# Fitting a helical minibinder to a ferritin-like protein

How can one small protein complement a surface that is both greasy and polar? This site, on a ferritin-like domain-containing protein from a Gammaproteobacteria bacterium, sets aromatic and aliphatic side chains beside glutamines and arginines. A binder has to cover the first group without stranding the second.

Target sequence: MKVETLGHLVAWSGAVHRELAERLSTAAERAEDGPSKWFIEYSAKHEAKMAEEIAGLDRSVDGKARATWLYDWLDHPPQPPERITGDATGDLSFNAISRAVFEVHNQIMSTFQQLLPRADIPEAKELIEQAINLEEGHTRQMAQQMNRIHDM

Starting binder, 82 residues: HSEEELEEAEEELQDALPTFIMFYQYFIAALQSFIKAAEKFKKSGGSKKAKKKLKKNGKWLIKALKVLIEAFKDLIEAAKEV

Predicted structure:
């Protein structure tokens, strides 16, 4: 998928979450029954929910924001979803899965954060902020949940 | 309440509620797994293999209850601030 517009970048973020959800769901089949398998399955559902929320955002976005051309605003082109998520399920331990999910979330959020100072029109700024806020809110929630599990 | 204080309290409640719901689901999963392990232990006549699984599930269930109680306390504290 070529990412040339802000609309394409939003779709890319949804595709990354969908790919992560699919990888986690498949990896859960390899996990032994117990708390780790439950956590991997939970994480897969959470990532799928994020993908659905991004699809909702994409449907509601202003046409000016969607069509905003990115030019060279990103330091690097976004990697394909399968590259970003490719190492996420190699180690099925709670800590490894948690770190992998956080790394994916942070890459997405960092990508949108690069755009915020470059966006000139209010509609594009609003969309970028919505995408950042979605990622940040879910990432904060997940961190609180995982810290509590880790302390067990 | 200032508007900033109310917004912060609402944000804490928005975080605490999903965390409580997650740990409620985690507890239910651990309870169901424990019940299955207990049934297998009875059917096996108390085999060592079934006993080991029952102990593992018991440890999971206890931990799940502890984190659920902690999440509930955090939810109640957040609700008091709103």
């Amino acid at each position: 998928m070529k990412v040339e517009t802000l609309g394409h970048l939003v779709a890319w973020s949804g595709a990354v979450h969908r790919e992560l959800a699919e990888r986690l769901s498949t990896a859960a089949e390899r996990a032994e029954d117990g708390p780790s398998k439950w956590f991997i399955e939970y994480s897969a559902k959470h990532e799928a929910k994020m993908a659905e929320e991004i699809a909702g955002l994409d449907r509601s976005v202003d046409g000016k924001a969607r069509a905003t051309w990115l030019y060279d605003w990103l330091d690097h082109p976004p990697q394909p979803p399968e590259r970003i998520t490719g190492d996420a399920t190699g180690d099925l331990s709670f800590n490894a899965i948690s770190r992998a999910v956080f790394e994916v979330h942070n890459q997405i959020m960092s990508t949108f954060q690069q755009l915020l100072p470059r966006a000139d029109i209010p509609e594009a700024k609003e969309l970028i902020e919505q995408a950042i806020n979605l990622e940040e809110g879910h990432t904060r929630q997940m961190a609180q949940q995982m810290n509590r599990i880790h302390d067990m | 309440h200032s508007e900033e204080e109310l917004e912060e309290a609402e944000e804490e409640l928005q975080d605490a509620l999903p965390t409580f719901i997650m740990f409620y689901q985690y507890f239910i999963a651990a309870l169901q797994s424990f019940i299955k392990a207990a049934e297998k232990f009875k059917k096996s006549g108390g085999s060592k293999k079934a006993k080991k699984k029952l102990k593992k599930n018991g440890k999971w269930l206890i931990k799940a209850l502890k984190v659920l109680i902690e999440a509930f306390k955090d939810l109640i504290e957040a609700a008091k601030e709103v």

All structures and outcomes here come from computer prediction, and none is confirmed by experiment. Each variant is compared with the reference, the best design so far. Changed residues always belong to the binder, and the partners they touch belong to the target.

## Variant 1

Problem: In the binder's first helix, Phe23 rests on target Gln145, Arg148 and Ile149. In its second, Glu70 forms a salt bridge with Arg148. True or false: Phe23Tyr + Glu70Gln weakens predicted binding.

Solution: True. Tyr23 keeps those partners and hydrogen-bonds to the Gln145 backbone, while Gln70 only leans on Arg148. The new bond may not repay burying a hydroxyl or losing the charge pair.

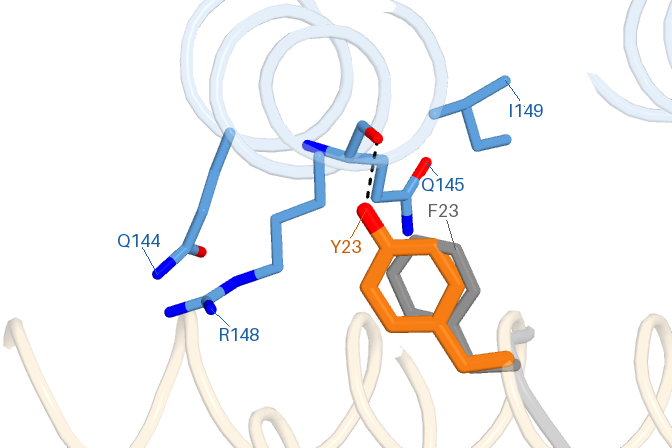
Phe23Tyr beside Gln145, Arg148 and Ile149, with the old side chain gray, the new one orange and target residues blue. The close-ups each come from a single predicted structure, whose polar contacts are dashed; the text goes by what most predictions agree on, which may be fewer bonds.

## Variant 2

Problem: Glu11 and Glu70 pair with target Arg140 and Arg148, respectively. Pro18 touches Gln141, and Met22 lies against Trp38, Tyr42 and Gln145. What does Glu11Arg + Pro18Asn + Met22Phe + Glu70Gln do to predicted binding?

Solution: It strengthens it, making this the reference. Phe22 also reaches Phe39, Met146 and Ile149, and Asn18 hydrogen-bonds to Gln141. Both salt bridges vanish, so fuller aromatic packing may outweigh them, though no change is tested alone.

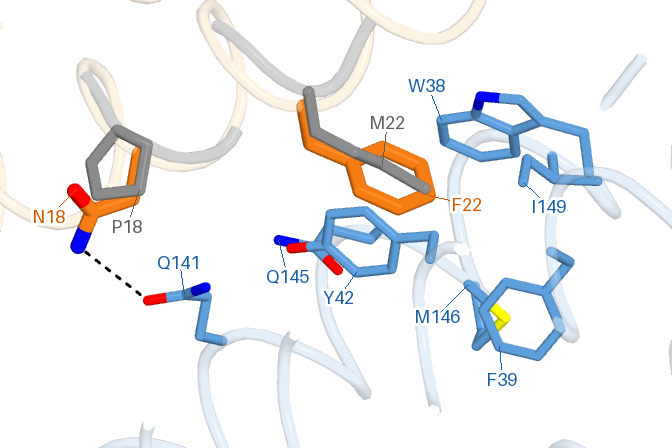
Met22Phe and Pro18Asn with target Trp38, Phe39, Tyr42, Gln141 and Met146.

## Variant 3

Problem: Tyr26 sits against target Trp38, and Lys53 grazes Asp33. Is Tyr26Trp + Lys53Leu predicted to bind more strongly than the reference?

Solution: No, more weakly. Trp26 adds Pro35 and Ile149 as partners, while Leu53 makes no lasting contact. The extra packing leaves the decline unexplained.

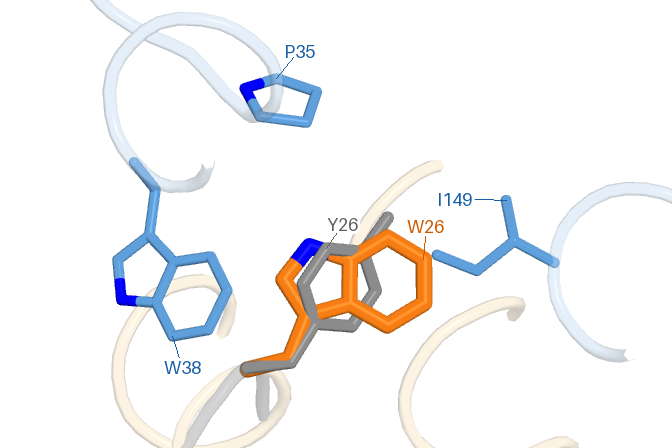
Tyr26Trp near target Pro35, Trp38 and Ile149.

## Variant 4

Problem: Thr19 now touches target Arg148, as does Phe23, which also covers Gln145 and Ile149. True or false: Thr19Ser + Phe23Tyr strengthens predicted binding.

Solution: False, it weakens it. Ser19 only brushes Gln144, and Tyr23 again bonds to the Gln145 backbone. Losing threonine's methyl group may loosen the fit, or the tyrosine hydroxyl may be costly to bury.

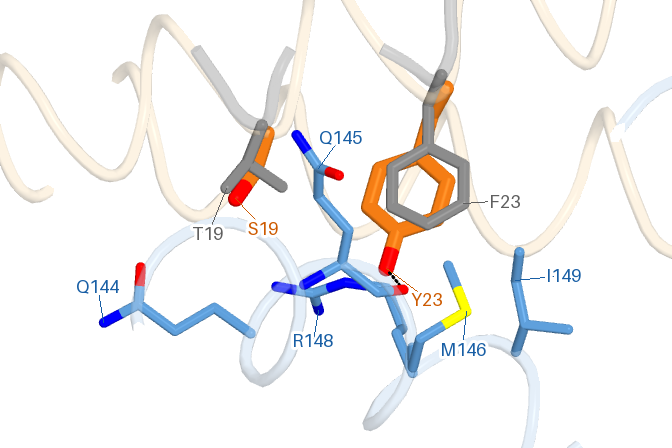
Phe23Tyr and Thr19Ser beside target Gln144, Gln145, Arg148 and Ile149.

## Variant 5

Problem: Asp15 and Asp74 pair with target Arg140 and Arg148, respectively. Phe22 fills the patch around Trp38 and Tyr42, and Lys53 skims Asp33. What does Asp15Val + Phe22Ile + Lys53Gln + Asp74Glu do to modelled binding?

Solution: It weakens it sharply. Glu74 preserves its salt bridge, but Val15 cannot, and Ile22 reaches only Tyr42 and Gln145. A short, branched side chain probably underfills the space the ring occupied.

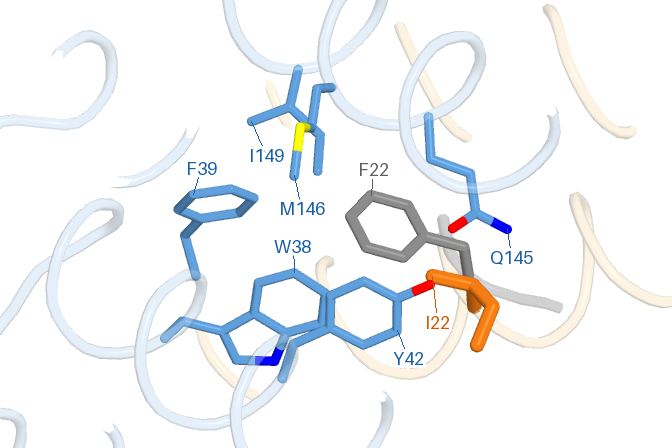
Phe22Ile facing target Trp38, Phe39, Tyr42 and Gln145.

## Variant 6

Problem: Arg11 lightly touches target Arg140, and Gln25 skirts Trp38 and Tyr42. Is Arg11Gln + Gln25Glu a stronger predicted binder than the reference?

Solution: No, about equivalent, and the reference stays. Both contacts remain marginal, which may explain why altering charge here matters little.

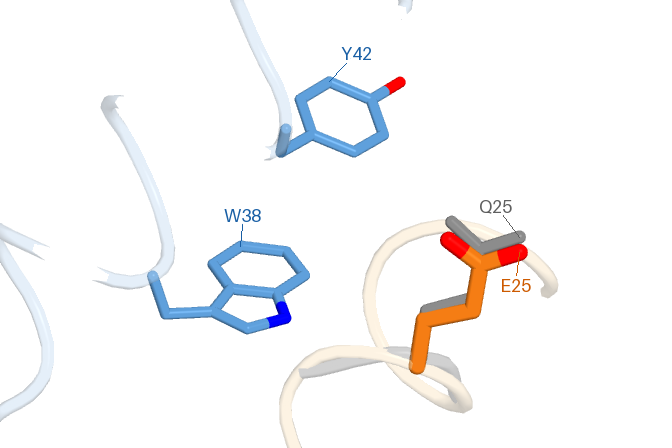
Gln25Glu near target Trp38 and Tyr42.

## Variant 7

Problem: Phe23 spans target Gln145, Arg148 and Ile149, while Lys66 has no regular partner. True or false: Phe23Pro + Lys66Leu weakens predicted binding.

Solution: True, and by a wide margin. Leu66 finds Met152, but Pro23 retains only Arg148, and the Asp15 salt bridge to Arg140 disappears. Proline removes the ring and, lacking a backbone NH, probably disturbs the helix.

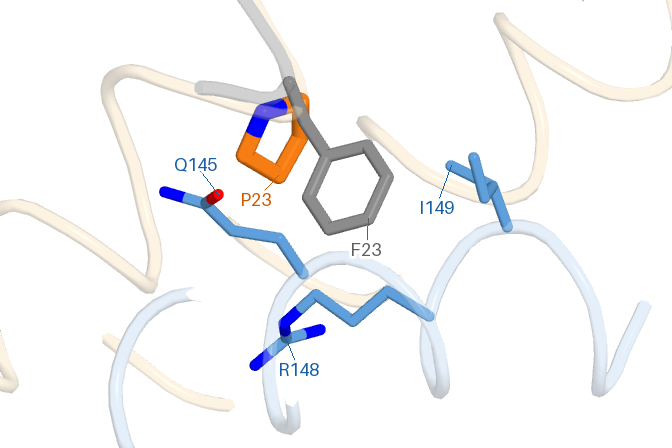
Phe23Pro opposite target Gln145, Arg148 and Ile149.

## Variant 8

Problem: Arg11 is at the fringe near target Arg140, and Thr19 leans on Arg148. What does Arg11Gln + Thr19Asn do to predicted binding?

Solution: Nothing notable, so neither change is kept. Asn19 trades the Arg148 contact for hydrogen bonds to Gln144 and Gln145. Those bonds may merely replace ones the amides would make with water.

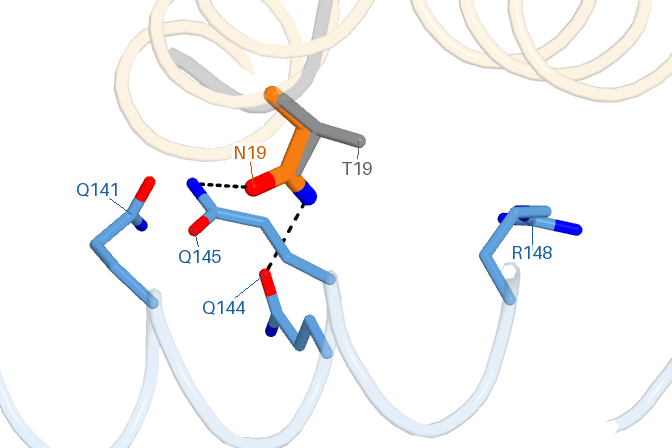
Thr19Asn among target Gln141, Gln144, Gln145 and Arg148.

## Variant 9

Problem: On the second helix, Lys63 and Val67 both touch target Met152. Is Lys63Asp + Val67Leu predicted to bind more strongly than the reference?

Solution: Yes, and it becomes the reference. Asp63 stays against Met152, while Leu67 spans Met152 and Arg148. Leucine's longer reach and better helix propensity are plausible reasons, though Asp63 may contribute.

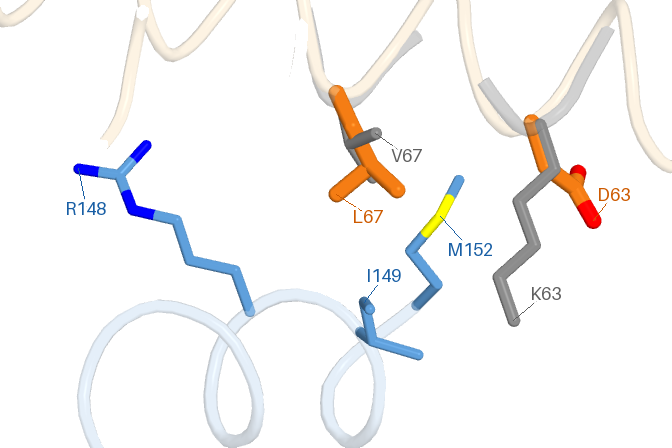
Val67Leu and Lys63Asp beside target Arg148, Ile149 and Met152.

## Variant 10

Problem: Asn18 hydrogen-bonds to target Gln141, and Phe22 nestles by Trp38, Phe39 and Tyr42. Asp63 touches Met152, and Gln70 grazes Arg148. True or false: Asn18Glu + Phe22Leu + Asp63Ile + Gln70Arg weakens predicted binding.

Solution: True, drastically. The binder has no reliable modelled placement, so new contacts cannot be read. Losing the ring at 22 is one suspect, and repulsion between Arg70 and Arg148 is another.

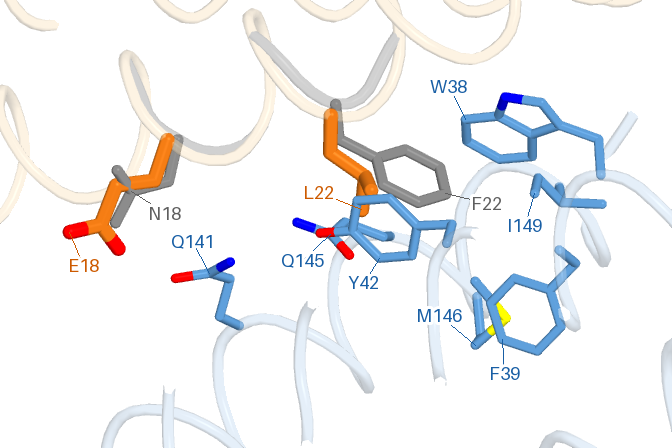
Phe22Leu and Asn18Glu, with the variant laid onto the earlier pose, near target Trp38, Tyr42 and Gln141.

## Variant 11

Problem: Thr19 rests on target Arg148, while Ala64 makes no consistent contact. What does Thr19Asn + Ala64Gly do to computed binding?

Solution: It holds steady, as does the reference. Asn19 bonds to Gln144 and Gln145 and this time keeps Arg148, while Gly64 has no partner. Again, added hydrogen bonds bring no clear gain.

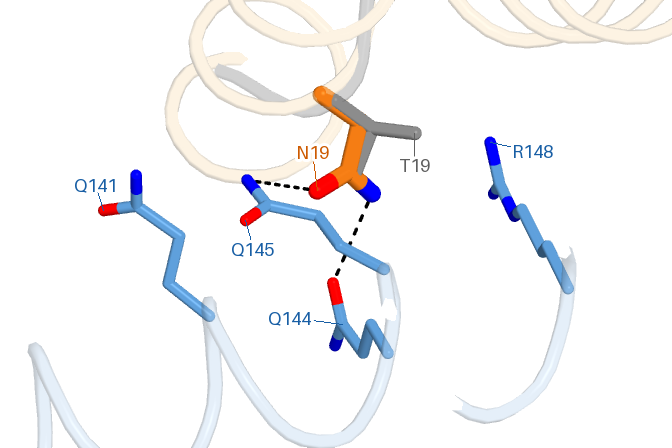
Thr19Asn with target Gln144, Gln145 and Arg148.

## Variant 12

Problem: Ala29 touches target Trp38, and Asn57 has no stable partner. Is Ala29Gly + Asn57Met a stronger predicted binder than the reference?

Solution: Yes, and both changes carry forward. Met57 lies on Gly34 in a target loop, while Gly29 draws back from Trp38. Gln25 gains a hydrogen bond to Trp38 involving the backbone, and Tyr26 and Leu67 reach Ile149. Methionine may cover exposed loop surface while glycine lets the helix settle closer.

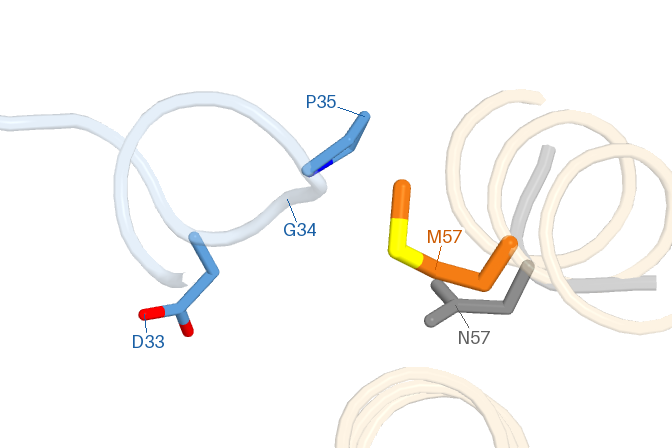
Asn57Met by target Asp33, Gly34 and Pro35.

## Variant 13

Problem: Phe23 still covers target Gln145, Arg148 and Ile149, and Asp63 meets Met152. True or false: Phe23Tyr + Asp63Lys strengthens predicted binding.

Solution: False, it weakens it. Tyr23 and Lys63 bond to the backbones of Gln145 and Ile149, respectively, but the ring stops packing against Gln145. A third decline with Tyr23 suggests its hydroxyl fits poorly, although it is never tested alone.

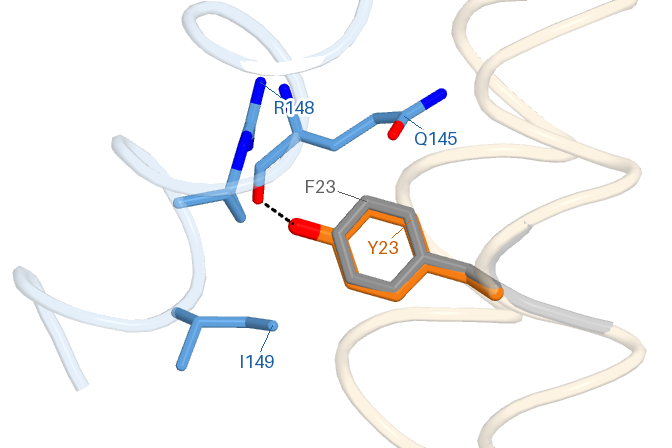
Phe23Tyr against target Gln145, Arg148 and Ile149.

## Variant 14

Problem: Asp15 pairs with target Arg140, and Tyr26 touches Trp38 and Ile149. What does Asp15Arg + Tyr26Leu do to predicted binding?

Solution: Little, and the reference stands, but the binder docks differently. Arg15 pairs with Glu103, and Leu26 meets Ala143, Met146 and Asn147. The tie therefore does not show that the original interface tolerates these changes.

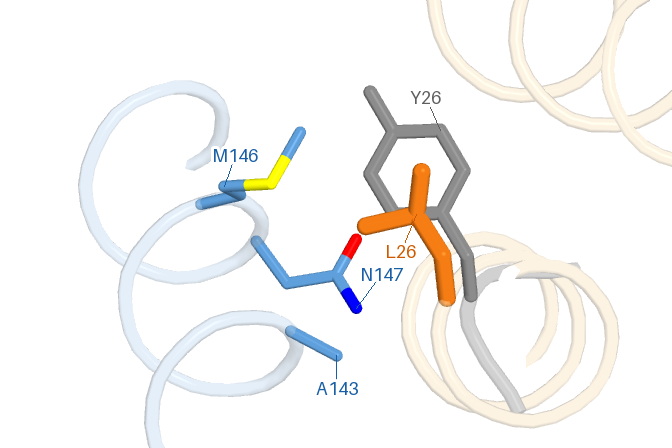
Tyr26Leu, with the old binder laid onto the new pose, near target Ala143, Met146 and Asn147.

## Variant 15

Problem: Tyr26 lies against target Trp38 and Ile149, and Leu67 covers Arg148, Ile149 and Met152. Is Tyr26Leu + Leu67Asp expected to bind more strongly than the reference?

Solution: No, more weakly. Leu26 keeps both partners, but Asp67 leaves Arg148 and Met152, touching Ile149 and bonding to the His150 backbone. A carboxylate probably suits this greasy patch poorly.

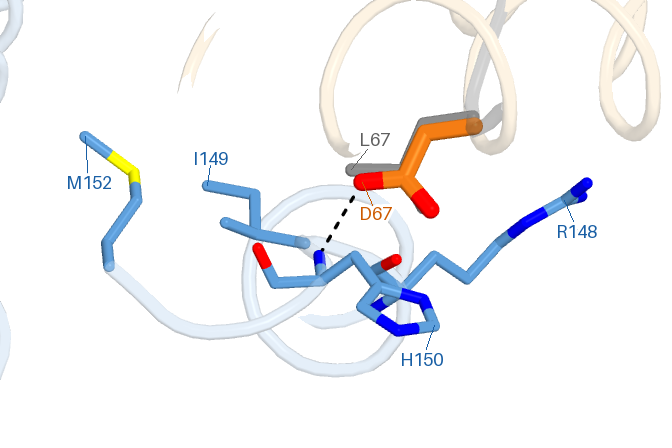
Leu67Asp near target Arg148, Ile149, His150 and Met152.

## Variant 16

Problem: Asp15 pairs with target Arg140, and Lys66 touches Met152. Leu67 spans Arg148, Ile149 and Met152, while Ala71 brushes Arg148. True or false: Asp15Glu + Lys66Arg + Leu67Trp + Ala71Gln weakens predicted binding.

Solution: True. Gln71 packs against Arg148, but Trp67 loses that contact, Glu15 forms no salt bridge and Arg66 leaves Met152. The bulky indole may push neighbouring residues out of position.

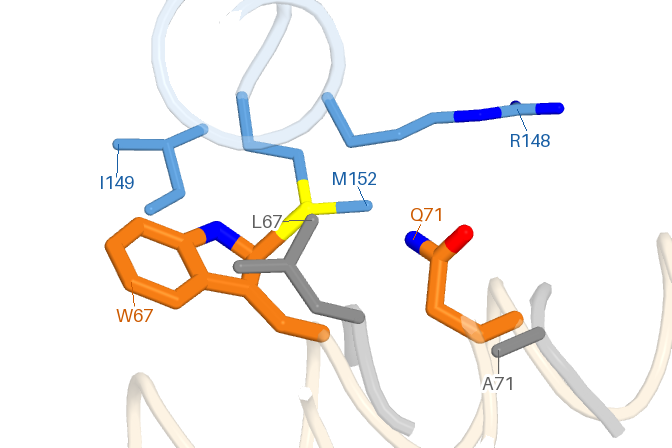
Leu67Trp and Ala71Gln beside target Arg148, Ile149 and Met152.

## Variant 17

Problem: Phe22 and Phe23 together cover target Trp38, Tyr42, Gln145, Arg148 and Ile149. Lys40 grazes Asp33, and Leu67 touches Arg148, Ile149 and Met152. What does Phe22Asp + Phe23Tyr + Lys40Leu + Leu67Met do to predicted binding?

Solution: It weakens it severely, and no trustworthy pose emerges. Placing a charge in the aromatic patch is the likeliest cause, though the other three changes may contribute.

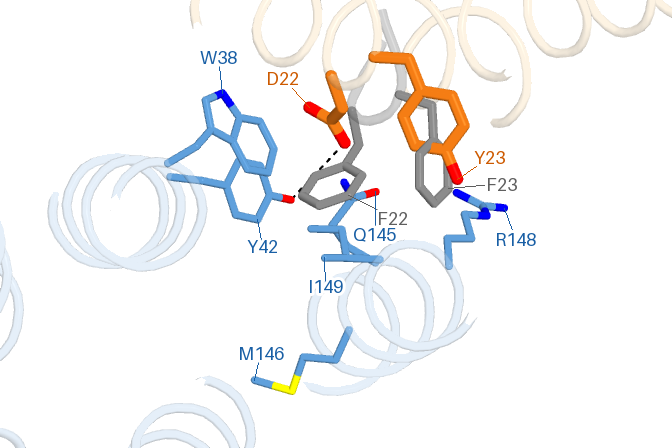
Phe22Asp and Phe23Tyr with target Trp38, Tyr42, Gln145, Arg148 and Ile149.

## What this target wants

Variant 12 is the best design overall, with a confidently modelled interface and far stronger predicted binding than the start. It carries Glu11Arg + Pro18Asn + Met22Phe + Ala29Gly + Asn57Met + Lys63Asp + Val67Leu + Glu70Gln.

Final binder: HSEEELEEAERELQDALNTFIFFYQYFIGALQSFIKAAEKFKKSGGSKKAKKKLKKMGKWLIDALKLLIQAFKDLIEAAKEV

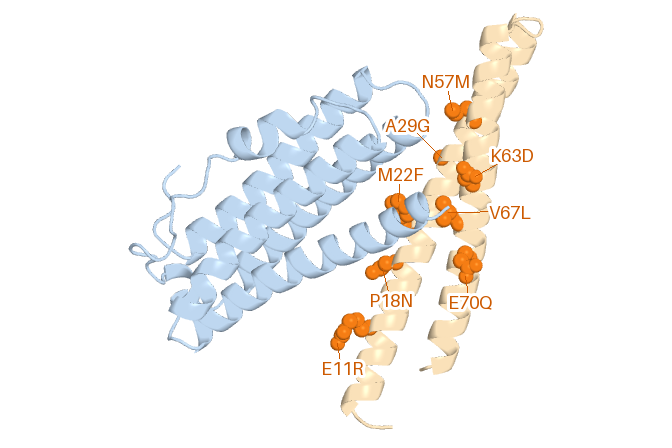
The final complex, with the target pale blue, the binder pale orange and side chains that differ from the start as orange spheres.

The predictions favor an aromatic core on the binder: Phe22 against target Trp38 and Tyr42, Phe23 across Gln145, Arg148 and Ile149, and Tyr26 on Trp38 and Ile149. They also favor a medium-sized hydrophobe, Leu67, by Ile149 and Met152. Near the target's Gly34 loop, the favored design pairs Met57 with a small Gly29, alongside the never-varied Trp60.

Around that core, binder Asp15 and Asp74 pair with target Arg140 and Arg148, and binder Lys36 pairs with target Asp33. Binder positions 11, 19 and 25 appear to accept some polar alternatives, but extra hydrogen bonds do not reliably help.

The predictions argue against giving up the ring at binder position 22, placing tyrosine or proline at 23, enlarging 26 to tryptophan, or putting aspartate or tryptophan at 67. Each of these comes with other changes, so the preferences are inferences from combinations.